# A minibinder against a Spirochaetota chorismate mutase

The target was a chorismate mutase from Spirochaetota, possibly a single domain of the full protein. Its binding site consisted of largely hydrophobic strands, bordered by loops and a polar stretch of helix.

Target sequence: MELPSTISAIRGAICVQDDVPEQIETAAATLYREILALNALQENEVAFLLITQTSDLKSRNPATGLRKAGYCALTPLFCMQELEIEGMLEKVIRMMVVVHHPMEKTVPVFMHGAEMLRPEFAHPSL

Starting binder, 66 residues: NIFDFMLNEEGTVKAKVSDDDDTIYDMVLKTTPNEDDGGKTLTVEIVVTDEDGEEVFSKEFRVKRQ

Predicted complex (target, then binder):
């Protein structure tokens, strides 16, 4: 009688000023920490993470940066490069945090110049 | 982007992904609207395989459609 697990996924994005390893590491750690804090989550509630970065960020794998910062020790992490599309926002790390359980409400996090990527901005401007 | 797809659309996306040690894998992500709730949720299937075709990660779950 138990249905397939229904869980929640939380989106976030952060811009990086320069393609420099420590800036990518810091940005990834900052975004992840804020997602957990604003959603009142502990790390053990996270099932896995998907991370993307734009093609203009090449100096560091943000998944490595999260491990290096002491996060996600047992959490599956997968990172991918975004397709290069003319006119897209530059130097963006995007993150999808998937948790083990449903949540009544989730809080997406868009920081340091990525705020224009919030879904509500797309809807109101129509 | 793939996150908009994962939470909103039906279909399949294939991508190259890396883990934290830069090993490259193939990821297949498939989403299917659930008929039992009129498409209010999606079933997401994610499978990650290495270059030999061995599965290194898989997960199947439901999320609310956004």
């Amino acid at each position: 009688m138990e249905l397939p697990s229904t869980i929640s996924a939380i989106r976030g994005a952060i811009c990086v000023q320069d393609d420099v390893p420590e800036q990518i590491e810091t940005a990834a750690a900052t975004l992840y920490r804020e997602i957990l804090a604003l959603n009142a989550l502990q790390e053990n509630e996270v099932a896995f993470l998907l991370i993307t970065q734009t093609s203009d960020l090449k100096s560091r794998n943000p998944a490595t940066g999260l491990r290096k910062a002491g996060y996600c020790a047992l959490t599956p992490l997968f990172c991918m490069q975004e397709l290069e599309i003319e006119g897209m926002l530059e130097k963006v790390i995007r993150m999808m945090v998937v948790v083990h359980h449903p949540m009544e409400k989730t809080v997406p996090v868009f920081m340091h110049g990525a705020e224009m990527l919030r879904p509500e901005f797309a809807h109101p401007s129509l | 982007n793939i996150f908009d797809f994962m939470l909103n659309e039906e279909g399949t996306v294939k991508a190259k992904v890396s883990d934290d040690d830069d090993t490259i894998y193939d990821m297949v992500l498939k989403t299917t609207p659930n008929e039992d709730d009129g498409g209010k949720t999606l079933t997401v299937e994610i499978v990650v395989t290495d270059e030999d075709g061995e599965e290194v990660f898989s997960k199947e779950f439901r999320v609310k459609r956004q």

All structures and outcomes described here were computed, and none was tested by experiment.

## The target's sheet and its borders

The first variant changed the binder from F to M at position 3 and from E to Y at position 60. F3, in the N-terminal loop, lay against target L50, I51, T52, R94, M95 and M96, while E60, in the fourth strand, had no steady partner. The pair was predicted to be helpful and became the current lead. M3 kept the whole patch and added target R11, and Y60 met target P4. Either methionine's flexibility or the new ring contact could explain the gain.

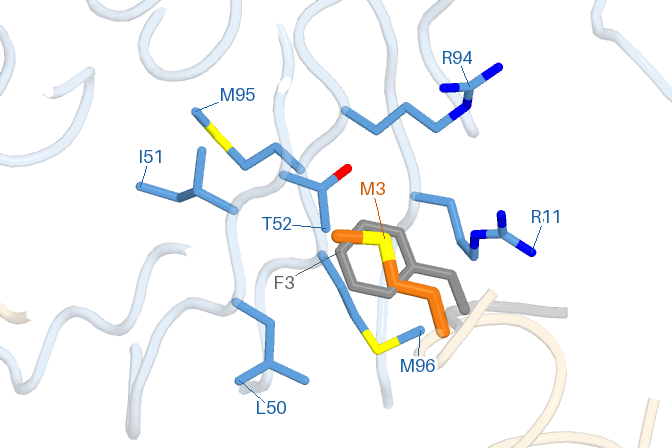
F to M at position 3 near target R11, L50 and M96, with the old side chain gray, the new one orange and target residues blue. These views use one predicted model apiece and draw its polar contacts as dashes; some don't hold up in repeat predictions, and the text doesn't count them.

Next came D to Y at position 19 and D to I at position 20, where the first strand ended. The D19 backbone bonded to target N61, while D20 touched target A63, made a backbone hydrogen bond to T64 and formed a salt bridge with R67. This variant came out behind in the prediction. Y19 reached target L77 and I20 still touched the helix, but the polar bonds of D20 vanished, as did the bond from binder S18 to target N61. Nonpolar contact probably could not compensate.

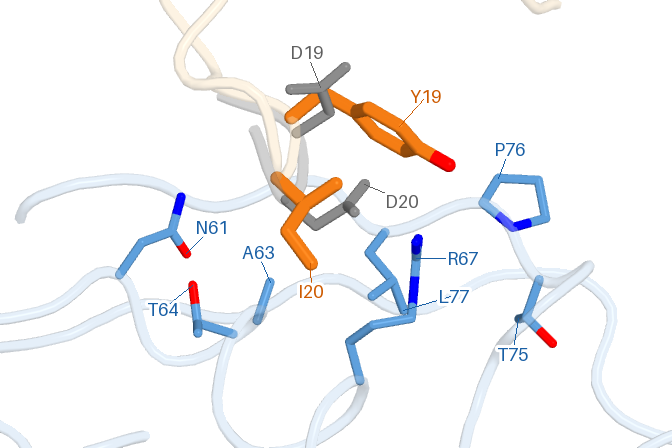
D to Y at position 19 and D to I at position 20, near target N61, T64, R67 and L77.

D to F at position 4 was paired with F to I at position 57. D4 had formed a salt bridge with target R11, and F57 had covered target F48, P76 and F78. By the score, the result was far inferior. F4 only grazed R11 and I57 fell short of F48, so the lost charge pair and the lost aromatic contact were both plausible causes.

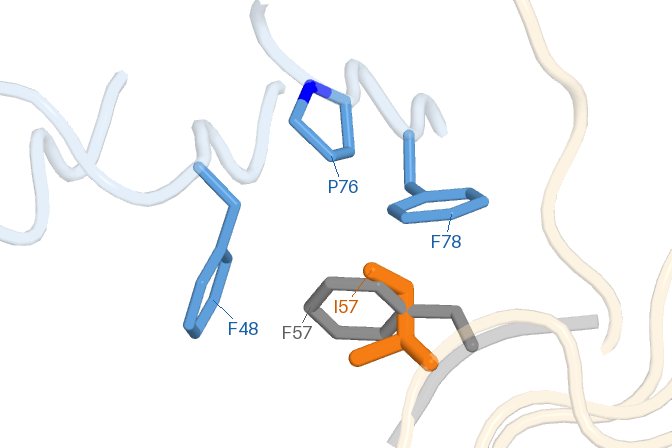
F to I at position 57, beside target F48, P76 and F78.

Another variant combined F to L at position 57, on that same aromatic patch, with R to N at position 62. R62 had rested on target P4 and T6 and paired its backbone with S5 and I7. The replacements were expected to reduce affinity. L57 kept its neighbors, but N62 lost P4 and the bond to S5, which may have loosened the strand pairing.

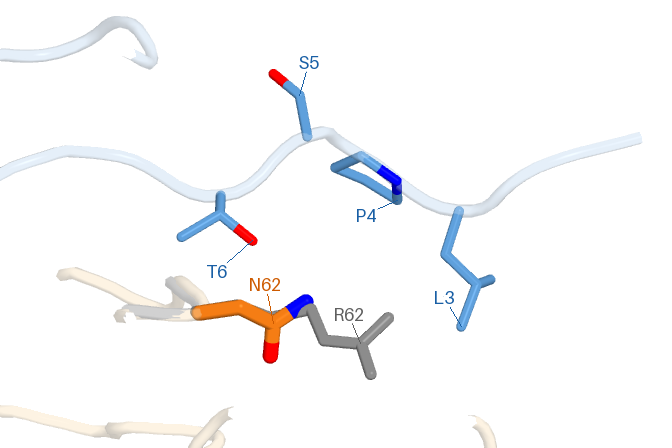
R to N at position 62, beside target P4, S5 and T6.

## The binder's N-terminal loop and supporting strands

L to F at position 7 came with K to P at position 64. L7 had touched target R11 and M96, whereas K64 had no lasting contact. The variant came out ahead in the prediction and became the current lead, carrying M3, F7, Y60 and P64. F7 spread across target A9, L50, M96 and V98, while P64 only brushed target I7. Binder M3 also gained a backbone hydrogen bond to target R11. The larger ring probably covered the hydrophobic sheet better, though proline may have contributed by stiffening the chain.

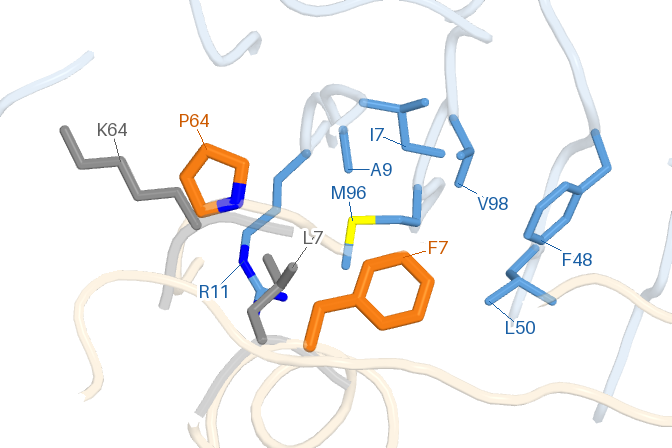
L to F at position 7 and K to P at position 64, near target I7, A9, L50, M96 and V98.

The next replacements were M to F at position 3 and V to I at position 48. M3 occupied the patch around target L50 and M96, and V48, in the third strand, touched target F78. Together they were predicted to be harmful. Both side chains kept their partners, but the backbone bonds from binder positions 3 and 6 to target R11 disappeared, and binder F7 left target L50. The rigid ring may have displaced the loop.

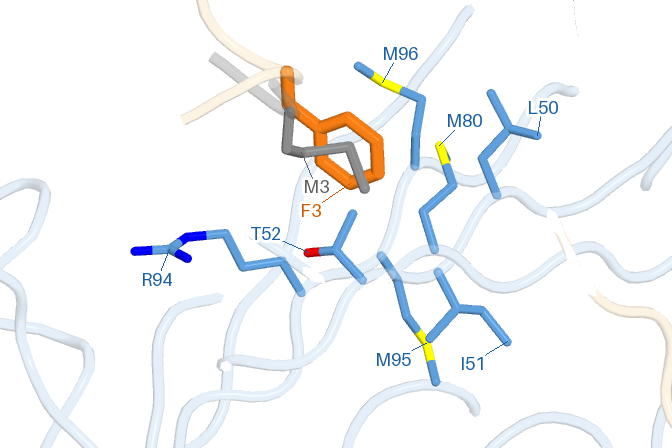
M to F at position 3, among target L50, T52, M80 and M96.

M to F at position 3 was also combined with S to V at position 18, where serine had hydrogen-bonded to target N61 and paired its backbone with C79. This design was inferior by the score. V18 preserved the pairing but had no hydroxyl for N61, and the loop again lost bonds to target R11. Either loss could have mattered.

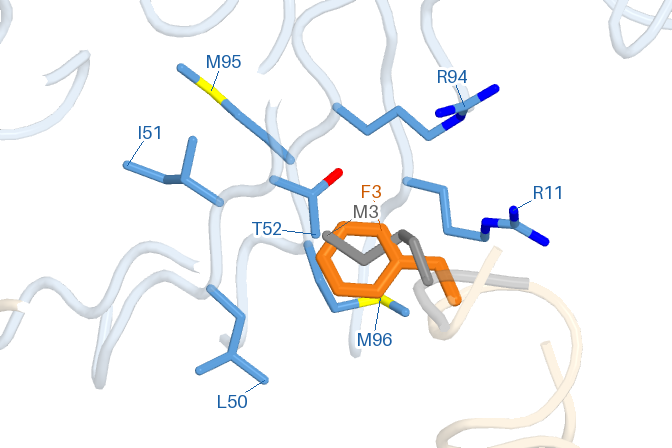
M to F at position 3, among target R11, L50, R94 and M96.

M to R at position 6 accompanied D to P at position 22. M6 had touched target L50 and bonded through its backbone to R11, while D22, in the second strand, had bonded to target N61. The variant fell far behind in the prediction. The binder could not be placed reliably, leaving no contacts to interpret. A charge beside a hydrophobic surface and a proline within a strand were both possible causes.

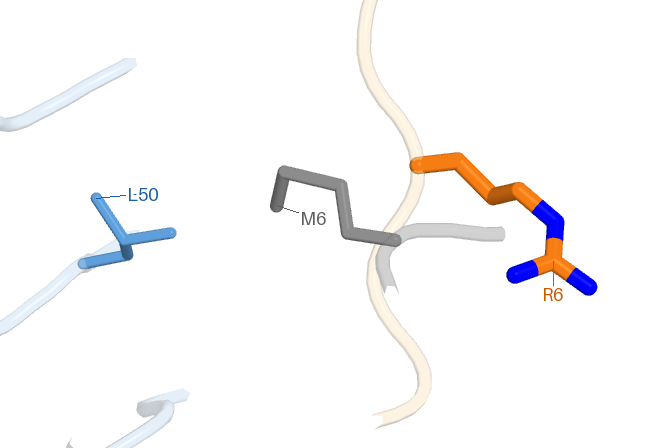
M to R at position 6, near target L50.

M to F at position 3 was then tried with K to Y at position 59, whose lysine had lain against target F48. Affinity was expected to drop. Y59 added target A47, and F3 kept its backbone bond to target R11 this time. Binder M6 still lost its own bond to R11, however, and F7 lost target L50, again suggesting a shifted loop.

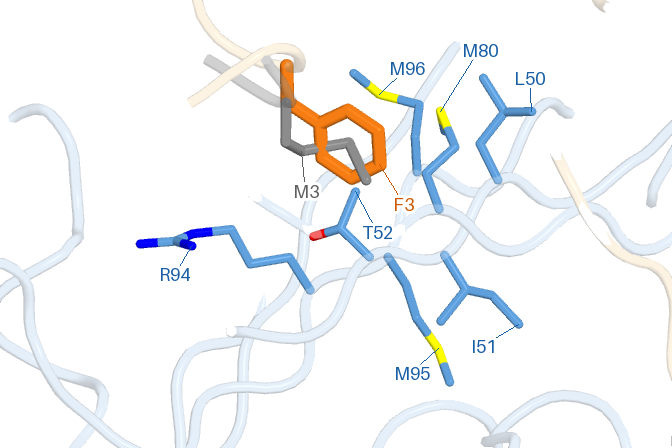
M to F at position 3, beside target L50, I51, M95 and M96.

Another variant made M to E at position 3, in the mostly nonpolar sheet patch, and F to Y at position 61, which touched target I7 and F48. It was predicted to be very harmful. Y61 held the same contacts, but E3 gave up all of methionine's packing and sat near target E82. Lost hydrophobic burial and repulsion between the acids were the likeliest explanation.

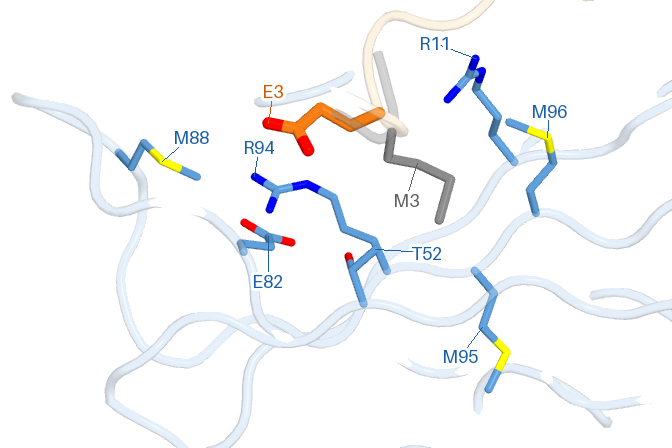
M to E at position 3, near target R11, E82, R94 and M96.

I to L at position 2 and M to L at position 6 altered side chains that touched target M80 and L50, respectively. The pair was predicted to be harmless but brought no clear gain, so the current lead stayed. L2 scarcely reached M80, and L6 kept its backbone bond to target R11, while binder positions 3, 6 and 7 all lost L50. Contact with L50 therefore seemed dispensable here.

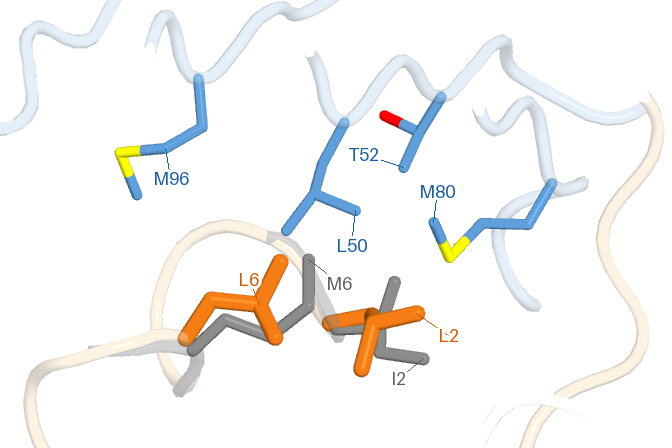
I to L at position 2 and M to L at position 6, near target L50, M80 and M96.

## The rim of the site and the binder's termini

D to W at position 4 was joined by R to E at position 62. In the current lead, D4 bonded through its backbone to target R11, and R62 ran alongside target P4 to I7. The result was far inferior by the score. W4 lay against target R11 and H123 without that bond, while E62 kept the strand pairing and added a hydrogen bond to target T6. Binder Q66 left target M96. Removing the acid near R11 may have hurt, but the contacts did not fully explain so large a drop.

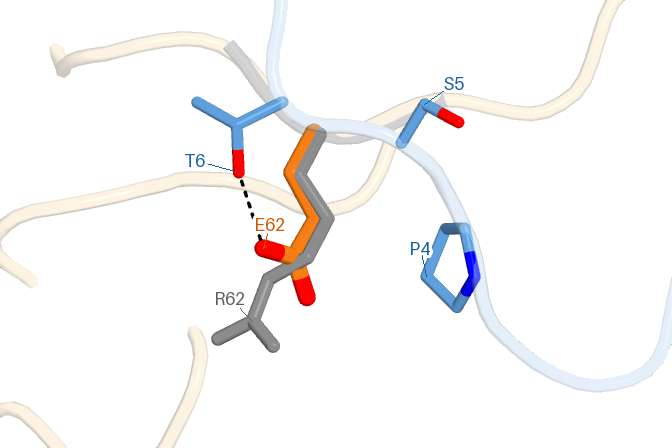
R to E at position 62, beside target P4, S5 and T6.

F to Y at position 7 and Q to L at position 66 changed residues that shared target A9 and M96, with F7 also covering L50 and V98. They were expected to reduce affinity. Y7 hydrogen-bonded to the A9 backbone but left L50 and V98, and L66 merely skimmed target R11. Satisfying the hydroxyl may have drawn the ring off the hydrophobic surface, although the loss of Q66's contacts could also have counted.

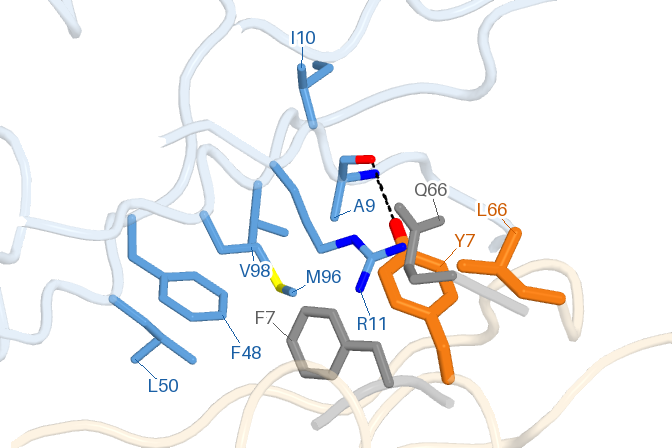
F to Y at position 7 and Q to L at position 66, near target A9, R11, M96 and V98.

D to E at position 4 came with S to R at position 18. The old residues had bonded to target R11 and to target N61 and C79, respectively. This variant came out about level in the prediction and was not kept. E4 hardly touched R11, and binder M3 and M6 lost their bonds to it. R18 retained the C79 pairing and exchanged N61 for target Q53, a new hydrogen bond that perhaps offset the losses.

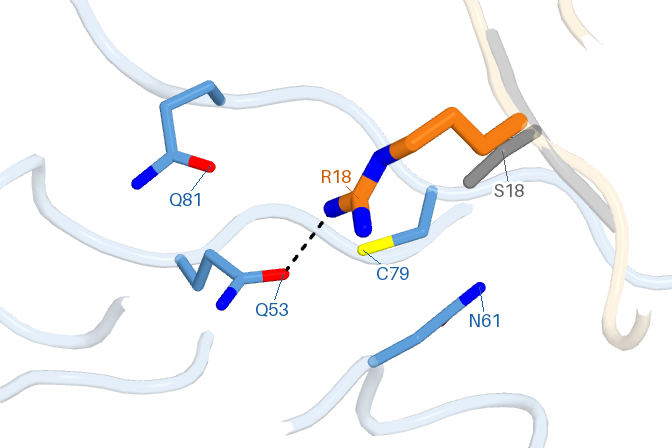
S to R at position 18, near target Q53, N61 and C79.

N to Y at position 1 was tested with R to K at position 62. N1 had touched target M88 and R94, and R62 the target's N-terminal segment. The combination was predicted to be harmful. Y1 kept M88 and gained a backbone bond to target E82 but left R94, while K62 reproduced arginine's contacts. These small differences offered no clear explanation.

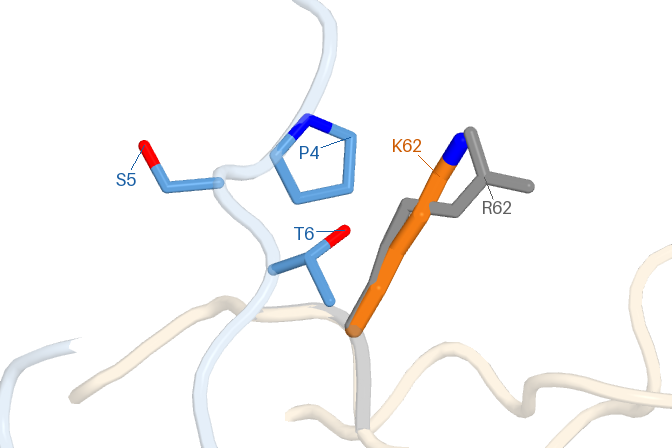
R to K at position 62, beside target P4, S5 and T6.

## The patch around target L50 and M96

M to F at position 3, within this patch, was paired with D to N at position 52, a loop residue with no steady target contact. The variant came out behind in the prediction. N52 likewise found no partner, F3 lost target I51, and binder positions 3 and 6 lost their bonds to target R11. This came closest to testing F3 alone and suggested that methionine fitted better, though the charge at position 52 also changed.

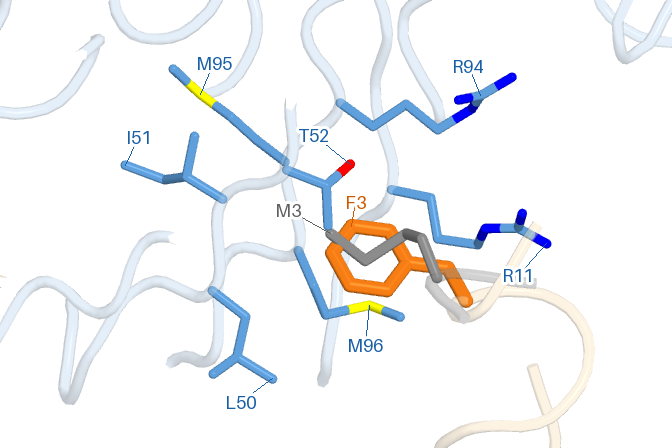
M to F at position 3, among target R11, L50, I51 and M96.

M to F at position 3 and F to L at position 7 restored the starting loop sequence, replacing residues that both touched target L50 and M96. By the score, this was inferior to the current lead. F3 covered the usual patch without the bond to target R11, and L7 reached only R11 and M96. Since Y60 and P64 remained, the result supported a contribution from M3 and F7 as a pair.

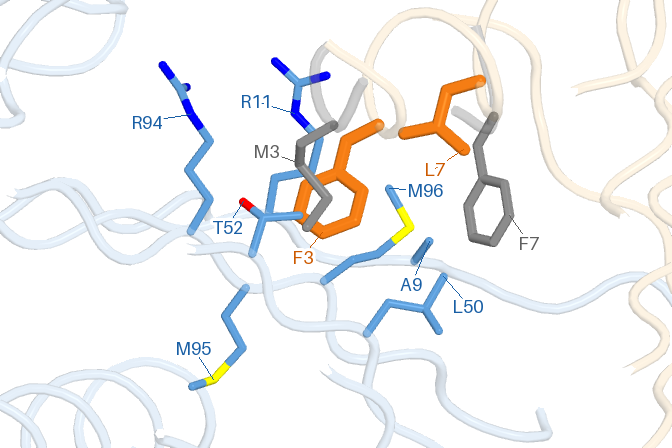
M to F at position 3 and F to L at position 7, near target A9, R11, L50 and M96.

N to D at position 1, beside target M88 and R94, accompanied M to F at position 3 in the adjoining patch. The pair was expected to reduce affinity. D1 formed a salt bridge with R94 but left M88, and binder positions 3 and 6 again lost their bonds to target R11. The new charge pair apparently did not outweigh these changes.

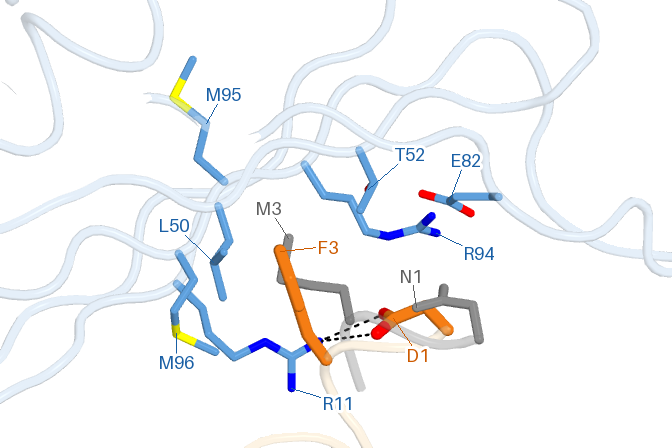
N to D at position 1 and M to F at position 3, near target R11, E82, R94 and M96.

M to L at position 3 and R to H at position 62 altered the binder's contacts with the sheet patch and with target P4 and T6. They were predicted to be harmful. H62 maintained the strand pairing, but L3 lost target I51, M96 and the bond to R11. Branched leucine probably lacked methionine's reach, although a cost from histidine could not be excluded.

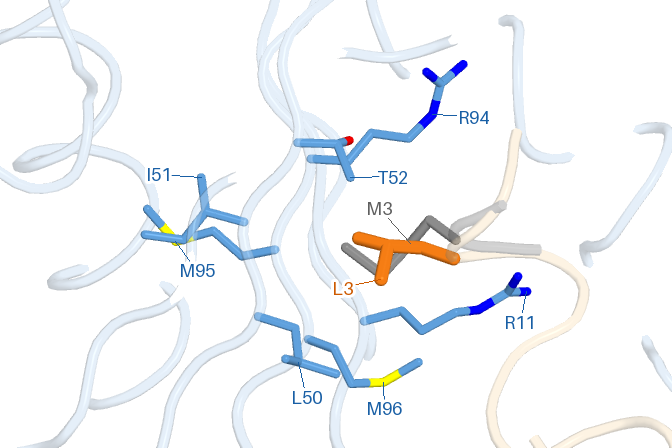
M to L at position 3, among target R11, L50, I51 and M96.

## The whole interface

The best design carried F to M at position 3, L to F at position 7, E to Y at position 60 and K to P at position 64. It came out far ahead of the start in the prediction, with a confidently modelled interface.

Its sequence: NIMDFMFNEEGTVKAKVSDDDDTIYDMVLKTTPNEDDGGKTLTVEIVVTDEDGEEVFSKYFRVPRQ

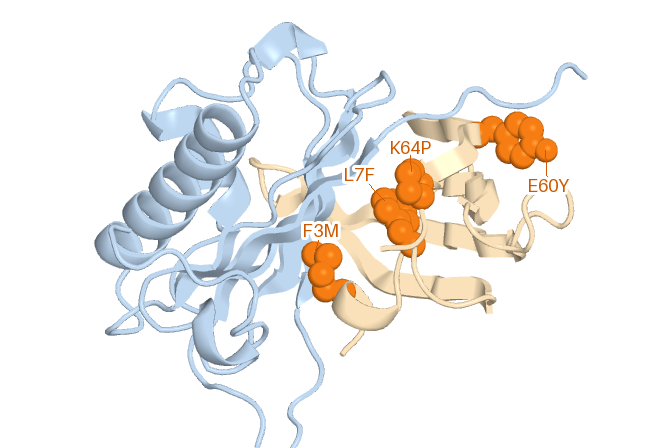
The final complex, with the target pale blue, the binder pale orange and the side chains that differ from the start as orange spheres.

The predictions favored a binder loop that laid hydrophobic side chains on the sheet around target M96, with flexible methionine at position 3, phenylalanine at position 7 and backbone groups facing target R11. The best design also kept aromatic F57 and F61 against target F48 and paired its backbone with the target at positions 18 and 62. Serine or arginine served at 18, whereas every variant that replaced R62 fell behind. Acids appeared preferable at position 4, near target R11, and at position 20, against target R67.

The predictions disfavored variants with phenylalanine, leucine or especially glutamate at position 3, an aromatic residue at 4, tyrosine at 7, a smaller side chain at 57, or arginine at 6 together with proline at 22. Because replacements always came in pairs, each preference at a single position remained an inference.